# Variants of a minibinder against the tail terminator protein

Target, tail terminator: MFRDYLADQMPGVRVSGDVPAAVPAQLVTIRQVPAGSTDKPRHFGWRRLILRCRHRDGEIAAGGLAETVRDLMVESKYAGLGVRDIDVIGEPGRFDDPDDSTPWFQLTVDALFKSKHTTTTE

Starting binder: HRRRSLYVVASPAEMEQFLELLDREEEPSEELQIYRFLLAILYAYARNMGIPDDEPAGLAVEWEEH

All structures and outcomes below are computed predictions, and none was measured experimentally.

## Helix 2 and the end of strand 2

The first variant combined F37→I in binder helix 2 with W63→Q in strand 2. F37 had nestled among target M73, S76, V83, I86 and F113, while W63 lay against target R3. This binder was predicted to underperform the starting design, which remained the incumbent, or best design so far. It could not be placed reliably on the target. Isoleucine may have underfilled the largely hydrophobic pocket, although losing the tryptophan could also have mattered.

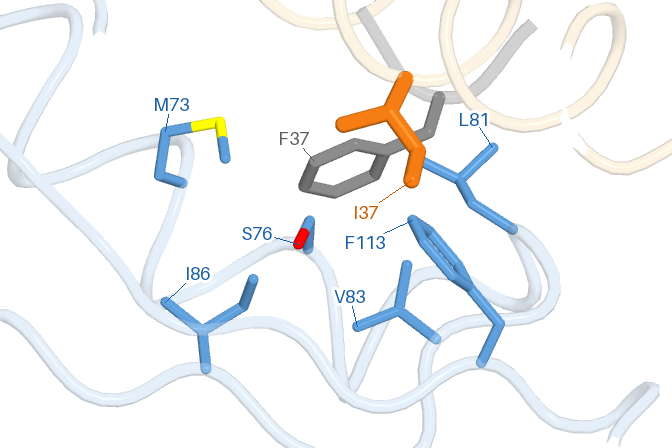
Binder F37→I (old side chain gray, new orange) among target M73, V83, I86 and F113 (blue). Dashes in these pictures mark polar contacts in a single prediction; a bond that most other predictions lack is treated as absent in the text.

E31→R and A44→V altered helix 2 residues that had touched target F2 and L72, respectively. In short, the prediction was much worse binding. No dependable binding geometry emerged. The charge reversal may have been unfavorable, or the branched valine, a poorer helix former than alanine, may have crowded target L72.

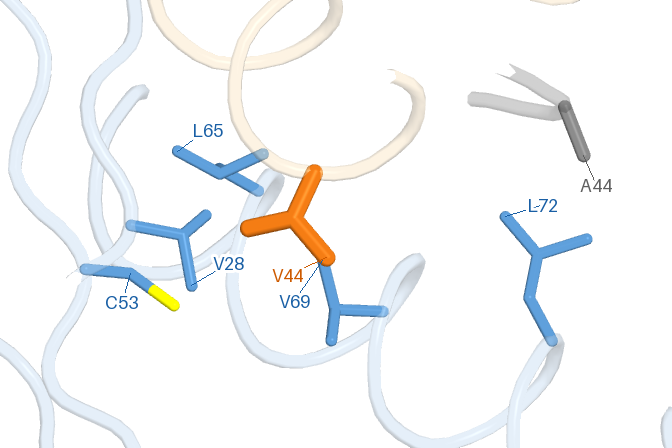
Binder A44→V, overlaid on the incumbent's pose, near target L65, V69 and L72.

L38→G and I41→K also fell in helix 2, where L38 had met target I30 and I41 had met target L72 and M73. This variant was expected to bind far less tightly than the incumbent. Its placement was uncertain, but either replacement could explain the loss: glycine removes packing and destabilizes helices, while lysine brings a charge to a nonpolar surface.

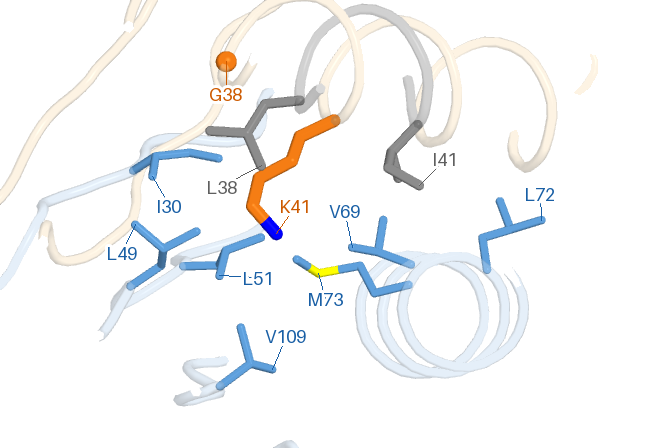
Binder L38→G and I41→K, overlaid on the incumbent's pose, near target I30, L72 and M73.

## Strand 1 and the margins of the interface

V9→E changed a strand 1 residue resting on target P24, and A57→L changed a strand 2 residue that only grazed target P24 and Q26. The binder's modelled hold on the target was much stronger, and both replacements were carried forward. E9 retained target P24 and formed a backbone hydrogen bond with target R14. L57 packed against target Q26, which also gained a hydrogen bond from binder Y45. Better strand pairing and fuller packing may both have contributed.

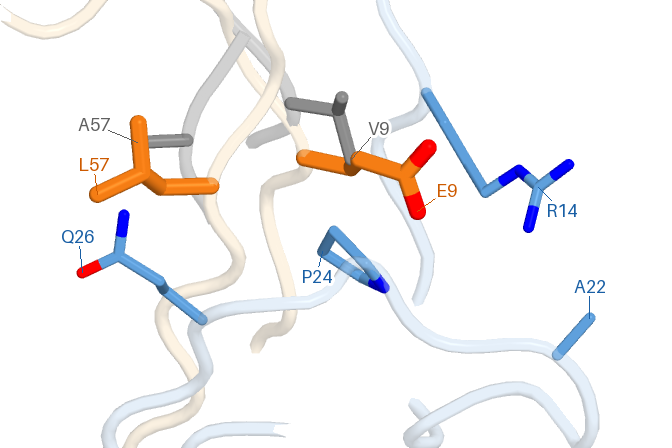
Binder V9→E and A57→L with target R14, P24 and Q26.

I51→T and E55→H replaced loop residues that had made only glancing contact with target Q26. The computed verdict was greatly reduced binding. T51 still brushed that residue, and H55 had no persistent partner. Elsewhere, binder L59 reached target I30, and binder E64 lost a backbone hydrogen bond to target Q32. The small changes at the loop itself did not explain so large a drop.

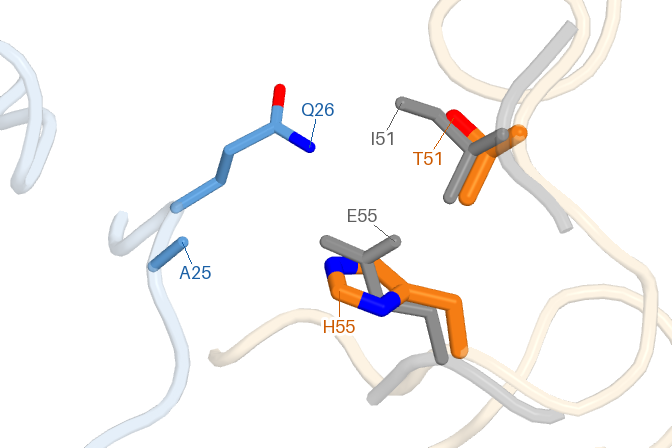
Binder I51→T and E55→H beside target A25 and Q26.

N48→R in helix 2 was paired with A60→Y in strand 2. N48 had scarcely reached target L72, while A60 had touched target T29 and paired through its backbone with target V28 and I30. This binder was predicted to outperform the incumbent and took its place. R48 lay against target L72 and formed a salt bridge with target E75. Y60 kept the alanine's contacts and added target V19. Both longer side chains plausibly helped by reaching unused surface, though their effects were not separated.

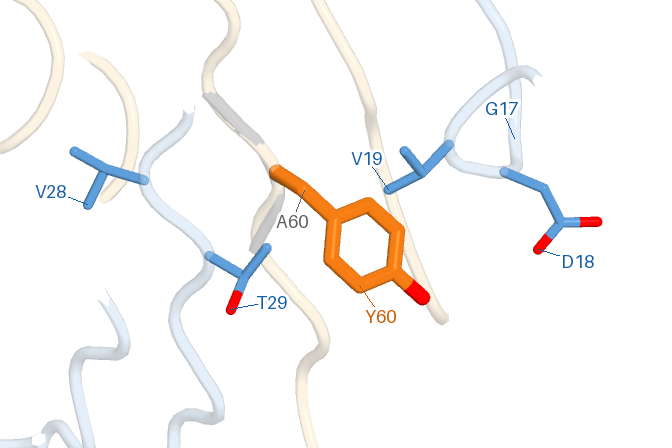
Binder A60→Y with target V19, V28 and T29.

The next variant carried L6→M and E55→Y. Binder L6, in strand 1, had contacted target R3 and L6, and loop residue E55 had skimmed target A25 and Q26. Put briefly, worse binding was expected. M6 added target F2 and V15, Y55 remained peripheral, and binder F37 lost touch with target L81. Methionine's wider reach thus did not track the outcome, whose cause was unclear.

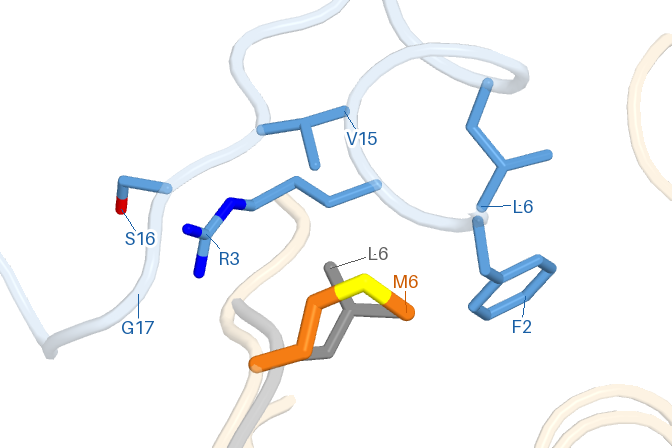
Binder L6→M among target F2, R3, L6 and V15.

E9→A was combined with A44→L. In the incumbent, E9 packed against target R14 and P24 and held the former by a salt bridge and a backbone hydrogen bond, while A44 touched target L72. By the prediction, this variant might well bind less tightly. A9 kept only the backbone bond and the P24 contact, and L44 found no new partner. Losing a long polar side chain at 9 or adding bulk at 44 could have been responsible.

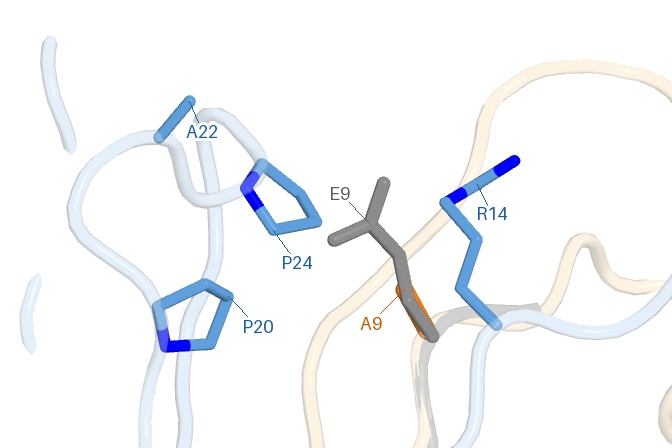
Binder E9→A beside target R14 and P24.

R3→H and E9→Q both lay in strand 1, where binder R3 had no lasting contact and E9 engaged target R14 and P24. The binder's predicted hold was essentially unchanged, and the incumbent was retained. H3 likewise had no partner. Q9 preserved the backbone bond to target R14 and the P24 contact but not the salt bridge, suggesting that the charge at position 9 was dispensable.

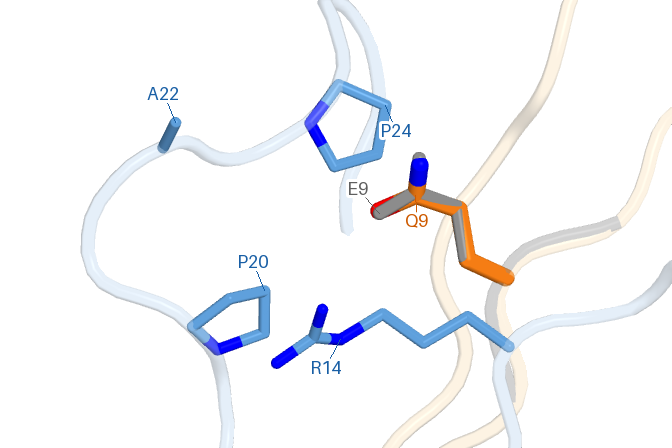
Binder E9→Q beside target R14 and P24.

## The paired strands

Y60→P and E64→D altered strand 2. Y60 had covered target V19 and T29 and bonded to the backbone of target V28 and I30, while E64 had touched target R31 and paired with target Q32. The modelled verdict was sharply reduced binding. P60 still packed but lost the bond to target V28. D64 lost its backbone pairing, while gaining a salt bridge to target R31 and contact with target P34. Proline has no amide hydrogen to donate, and interrupted strand pairing probably outweighed the new contacts.

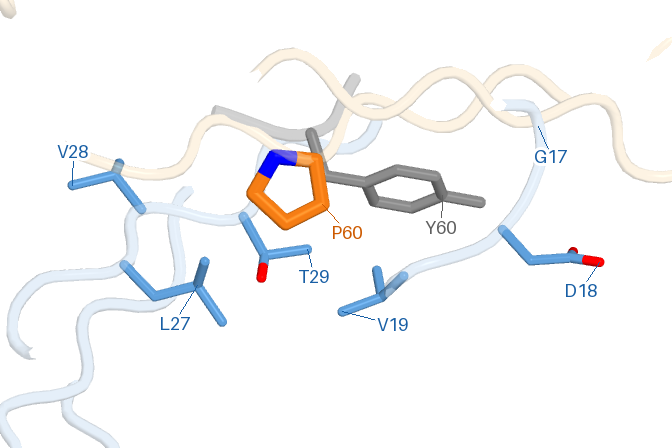
Binder Y60→P with target V19, L27, V28 and T29.

G58→D and Y60→F fell in the same strand. G58 had paired with the backbone of target Q26 and V28, and the Y60 ring had rested on target V19 and T29. This binder was predicted to fall far short of the incumbent. F60 reproduced the tyrosine's contacts. D58 kept its backbone bonds but pressed against target P24 and L27, while binder E9 and Y45 lost their packing against target P24 and Q26, respectively. A charged side chain in a tight, nonpolar space seemed the likelier cause.

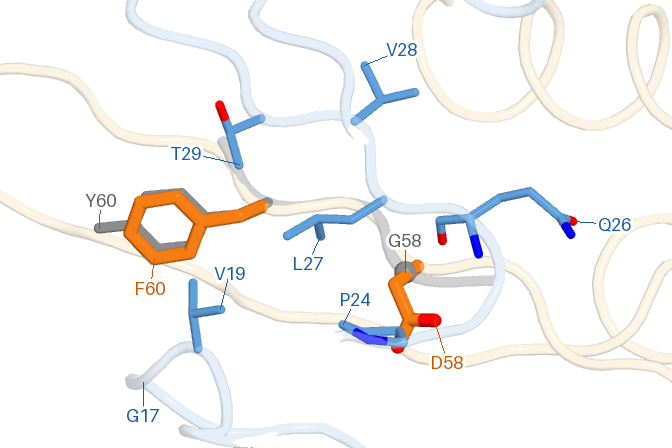
Binder G58→D and Y60→F with target V19, P24, L27 and T29.

Y7→N and V8→E changed strand 1. Y7 had paired with target S16 and lain across target D18, V19 and P20, and V8 had touched target V15. The forecast, in short, was worse binding. N7 hydrogen-bonded to target S16, E8 met target F2, and the binder shifted, losing the backbone bond between its E9 and target R14. The aromatic ring, the valine or both had probably helped to seat this strand.

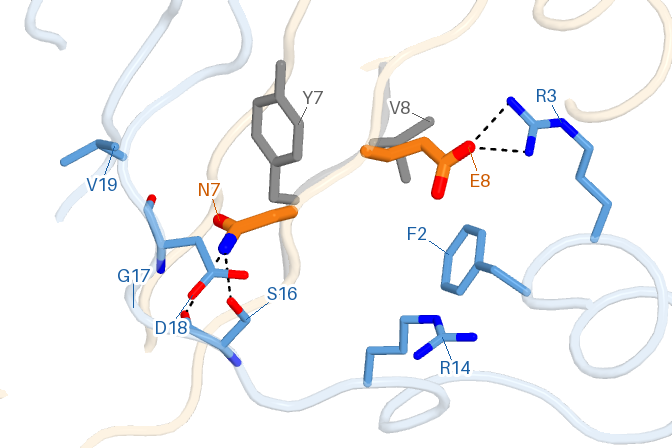
Binder Y7→N and V8→E with target F2, S16, D18 and V19.

## The helical face and adjoining strands

Y35→F and L38→A lay in helix 2, where Y35 had no stable target contact in the incumbent and L38 touched target I30. This variant was expected to bind more tightly and became the incumbent. F35 packed against target F2 and L6, whereas A38 only brushed target I30. Binder F37 exchanged target L81 for L49, and binder Q33 bonded to the backbone of target K114. Removing the hydroxyl may have suited the nonpolar patch, and alanine, unlike glycine, may have made room while preserving the helix.

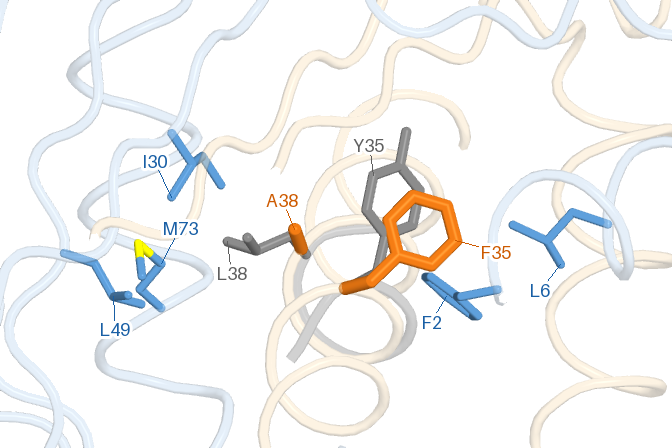
Binder Y35→F and L38→A with target F2, L6 and I30.

F18→I in helix 1 accompanied V61→Y in strand 2. F18 had contacted target L6, M10 and V13, and V61 had hardly reached target I30. The binder's computed hold was stronger, and both replacements were kept. I18 occupied the same patch, while Y61 packed against target I30 and hydrogen-bonded to target Q32. Binder L21 and L22 gained target M10 and F2, respectively, although binder E64 lost its bonds to target R31 and Q32. Closer seating of helix 1, the larger ring at 61 or both could account for the gain.

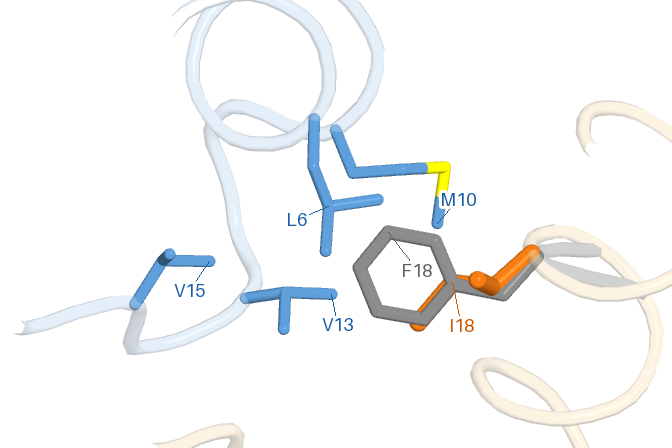
Binder F18→I among target L6, M10 and V13.

Y7→F and Y61→F removed a hydroxyl from each strand. Y7 had covered target D18, V19 and P20, and Y61 had engaged target I30 and Q32. The predicted verdict was roughly unchanged binding, so the incumbent stayed. F7 kept its contacts and added target R14 and P24, while F61 retained target I30 without the hydrogen bond. The rings therefore appeared to matter more than their hydroxyls.

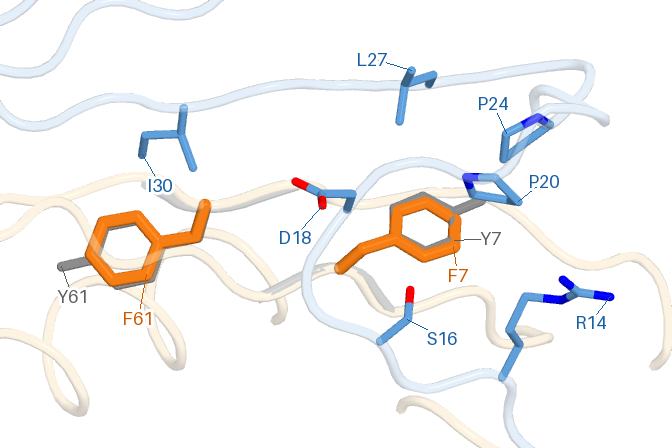
Binder Y7→F and Y61→F with target R14, D18, P20 and I30.

F37→M was paired with Y60→E. F37 had filled the pocket lined by target M73, S76, V83, I86 and F113, and Y60 had lain over target V19 and T29. This binder was predicted to underperform the incumbent by a wide margin. No reliable complex was obtained. Flexible methionine may have filled the pocket poorly, and charged glutamate was probably ill suited to the surface around target V19.

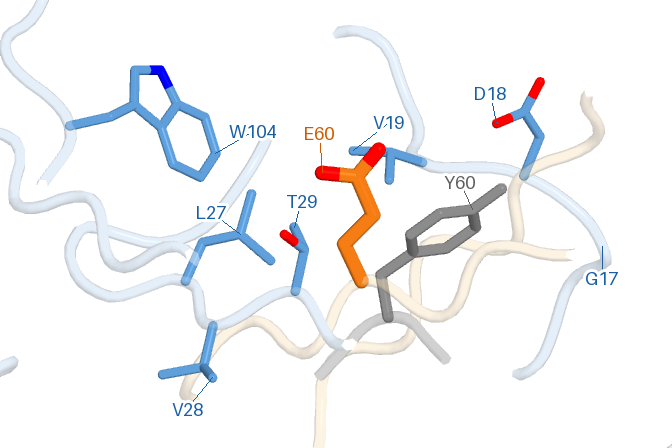
Binder Y60→E, overlaid on the incumbent's pose, near target D18, V19 and T29.

G58→L and E62→Q replaced strand 2 residues whose backbones had paired with the target, G58 with Q26 and V28, and E62 with I30 and Q32. In brief, far worse binding was predicted. The binder moved, and neither new residue kept a lasting contact. As with aspartate, there was probably too little room for a large side chain at 58, although a contribution from Q62 was not excluded.

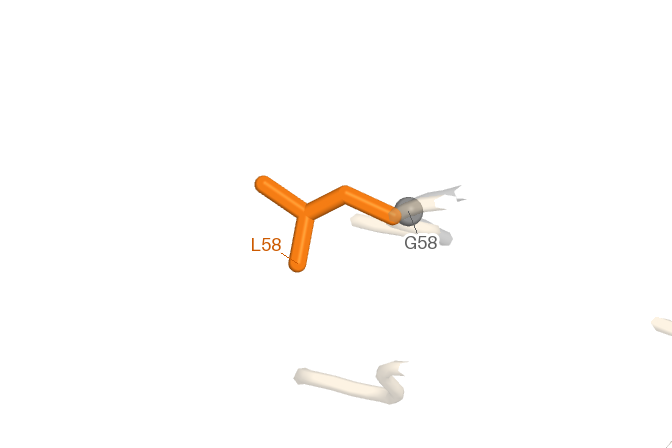
Binder G58→L, with the incumbent overlaid on the variant's pose and no target residue near enough to draw.

E9→Q was combined with L59→N in strand 2. E9 had engaged target R14 and P24, and L59 had packed against target V28 and I30. This variant was expected to bind much less tightly than the incumbent. Its position on the target could not be settled. Because E9→Q had been tolerated earlier, the probable cause was a polar asparagine facing hydrophobic target residues.

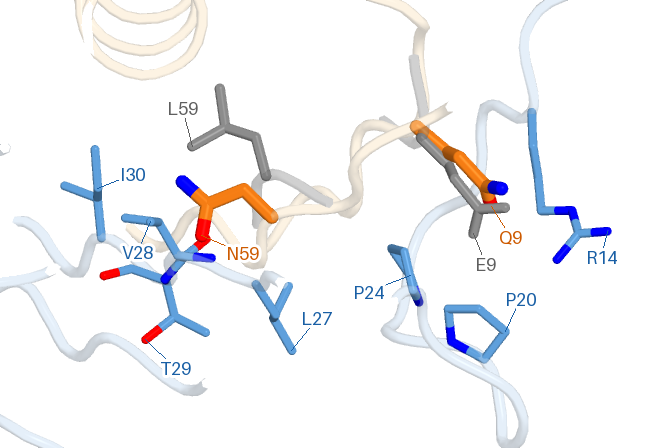
Binder E9→Q and L59→N, overlaid on the incumbent's pose, near target R14, P24, V28 and I30.

## The whole interface

The best design carried V9→E, F18→I, Y35→F, L38→A, N48→R, A57→L, A60→Y and V61→Y. It was predicted to bind far better than the starting design, and its interface was modelled with confidence.

Final binder: HRRRSLYVEASPAEMEQILELLDREEEPSEELQIFRFALAILYAYARRMGIPDDEPLGLYYEWEEH

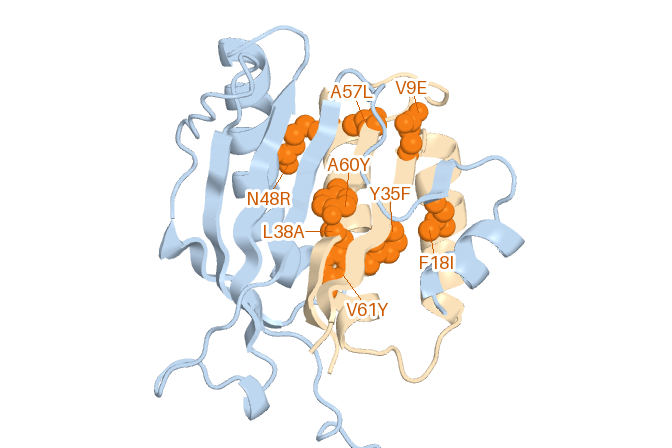
The final complex, with the target pale blue, the binder pale orange and side chains that differ from the start as orange spheres.

The predictions favored a binder that paired strand 1 with target R14 to S16 and strand 2 with target Q26 to Q32. Along these binder strands, they favored glycine at 58, a hydrophobic residue at 59 and aromatic rings at 7, 60 and 61, together with leucine at 57 and glutamate or glutamine at 9.

In the binder helices, they favored phenylalanine at 37 in the pocket around target M73 and F113, a hydrophobic residue at 41, and nonpolar side chains at 18 and 35 facing target F2, L6 and M10. Alanine suited 38 and 44, and arginine at 48 reached target E75.

Because replacements came in pairs, these individual preferences remained inferences. The predictions argued most strongly against bulk at binder position 58, proline or glutamate at 60, and polar or charged side chains at the hydrophobic positions 41 and 59.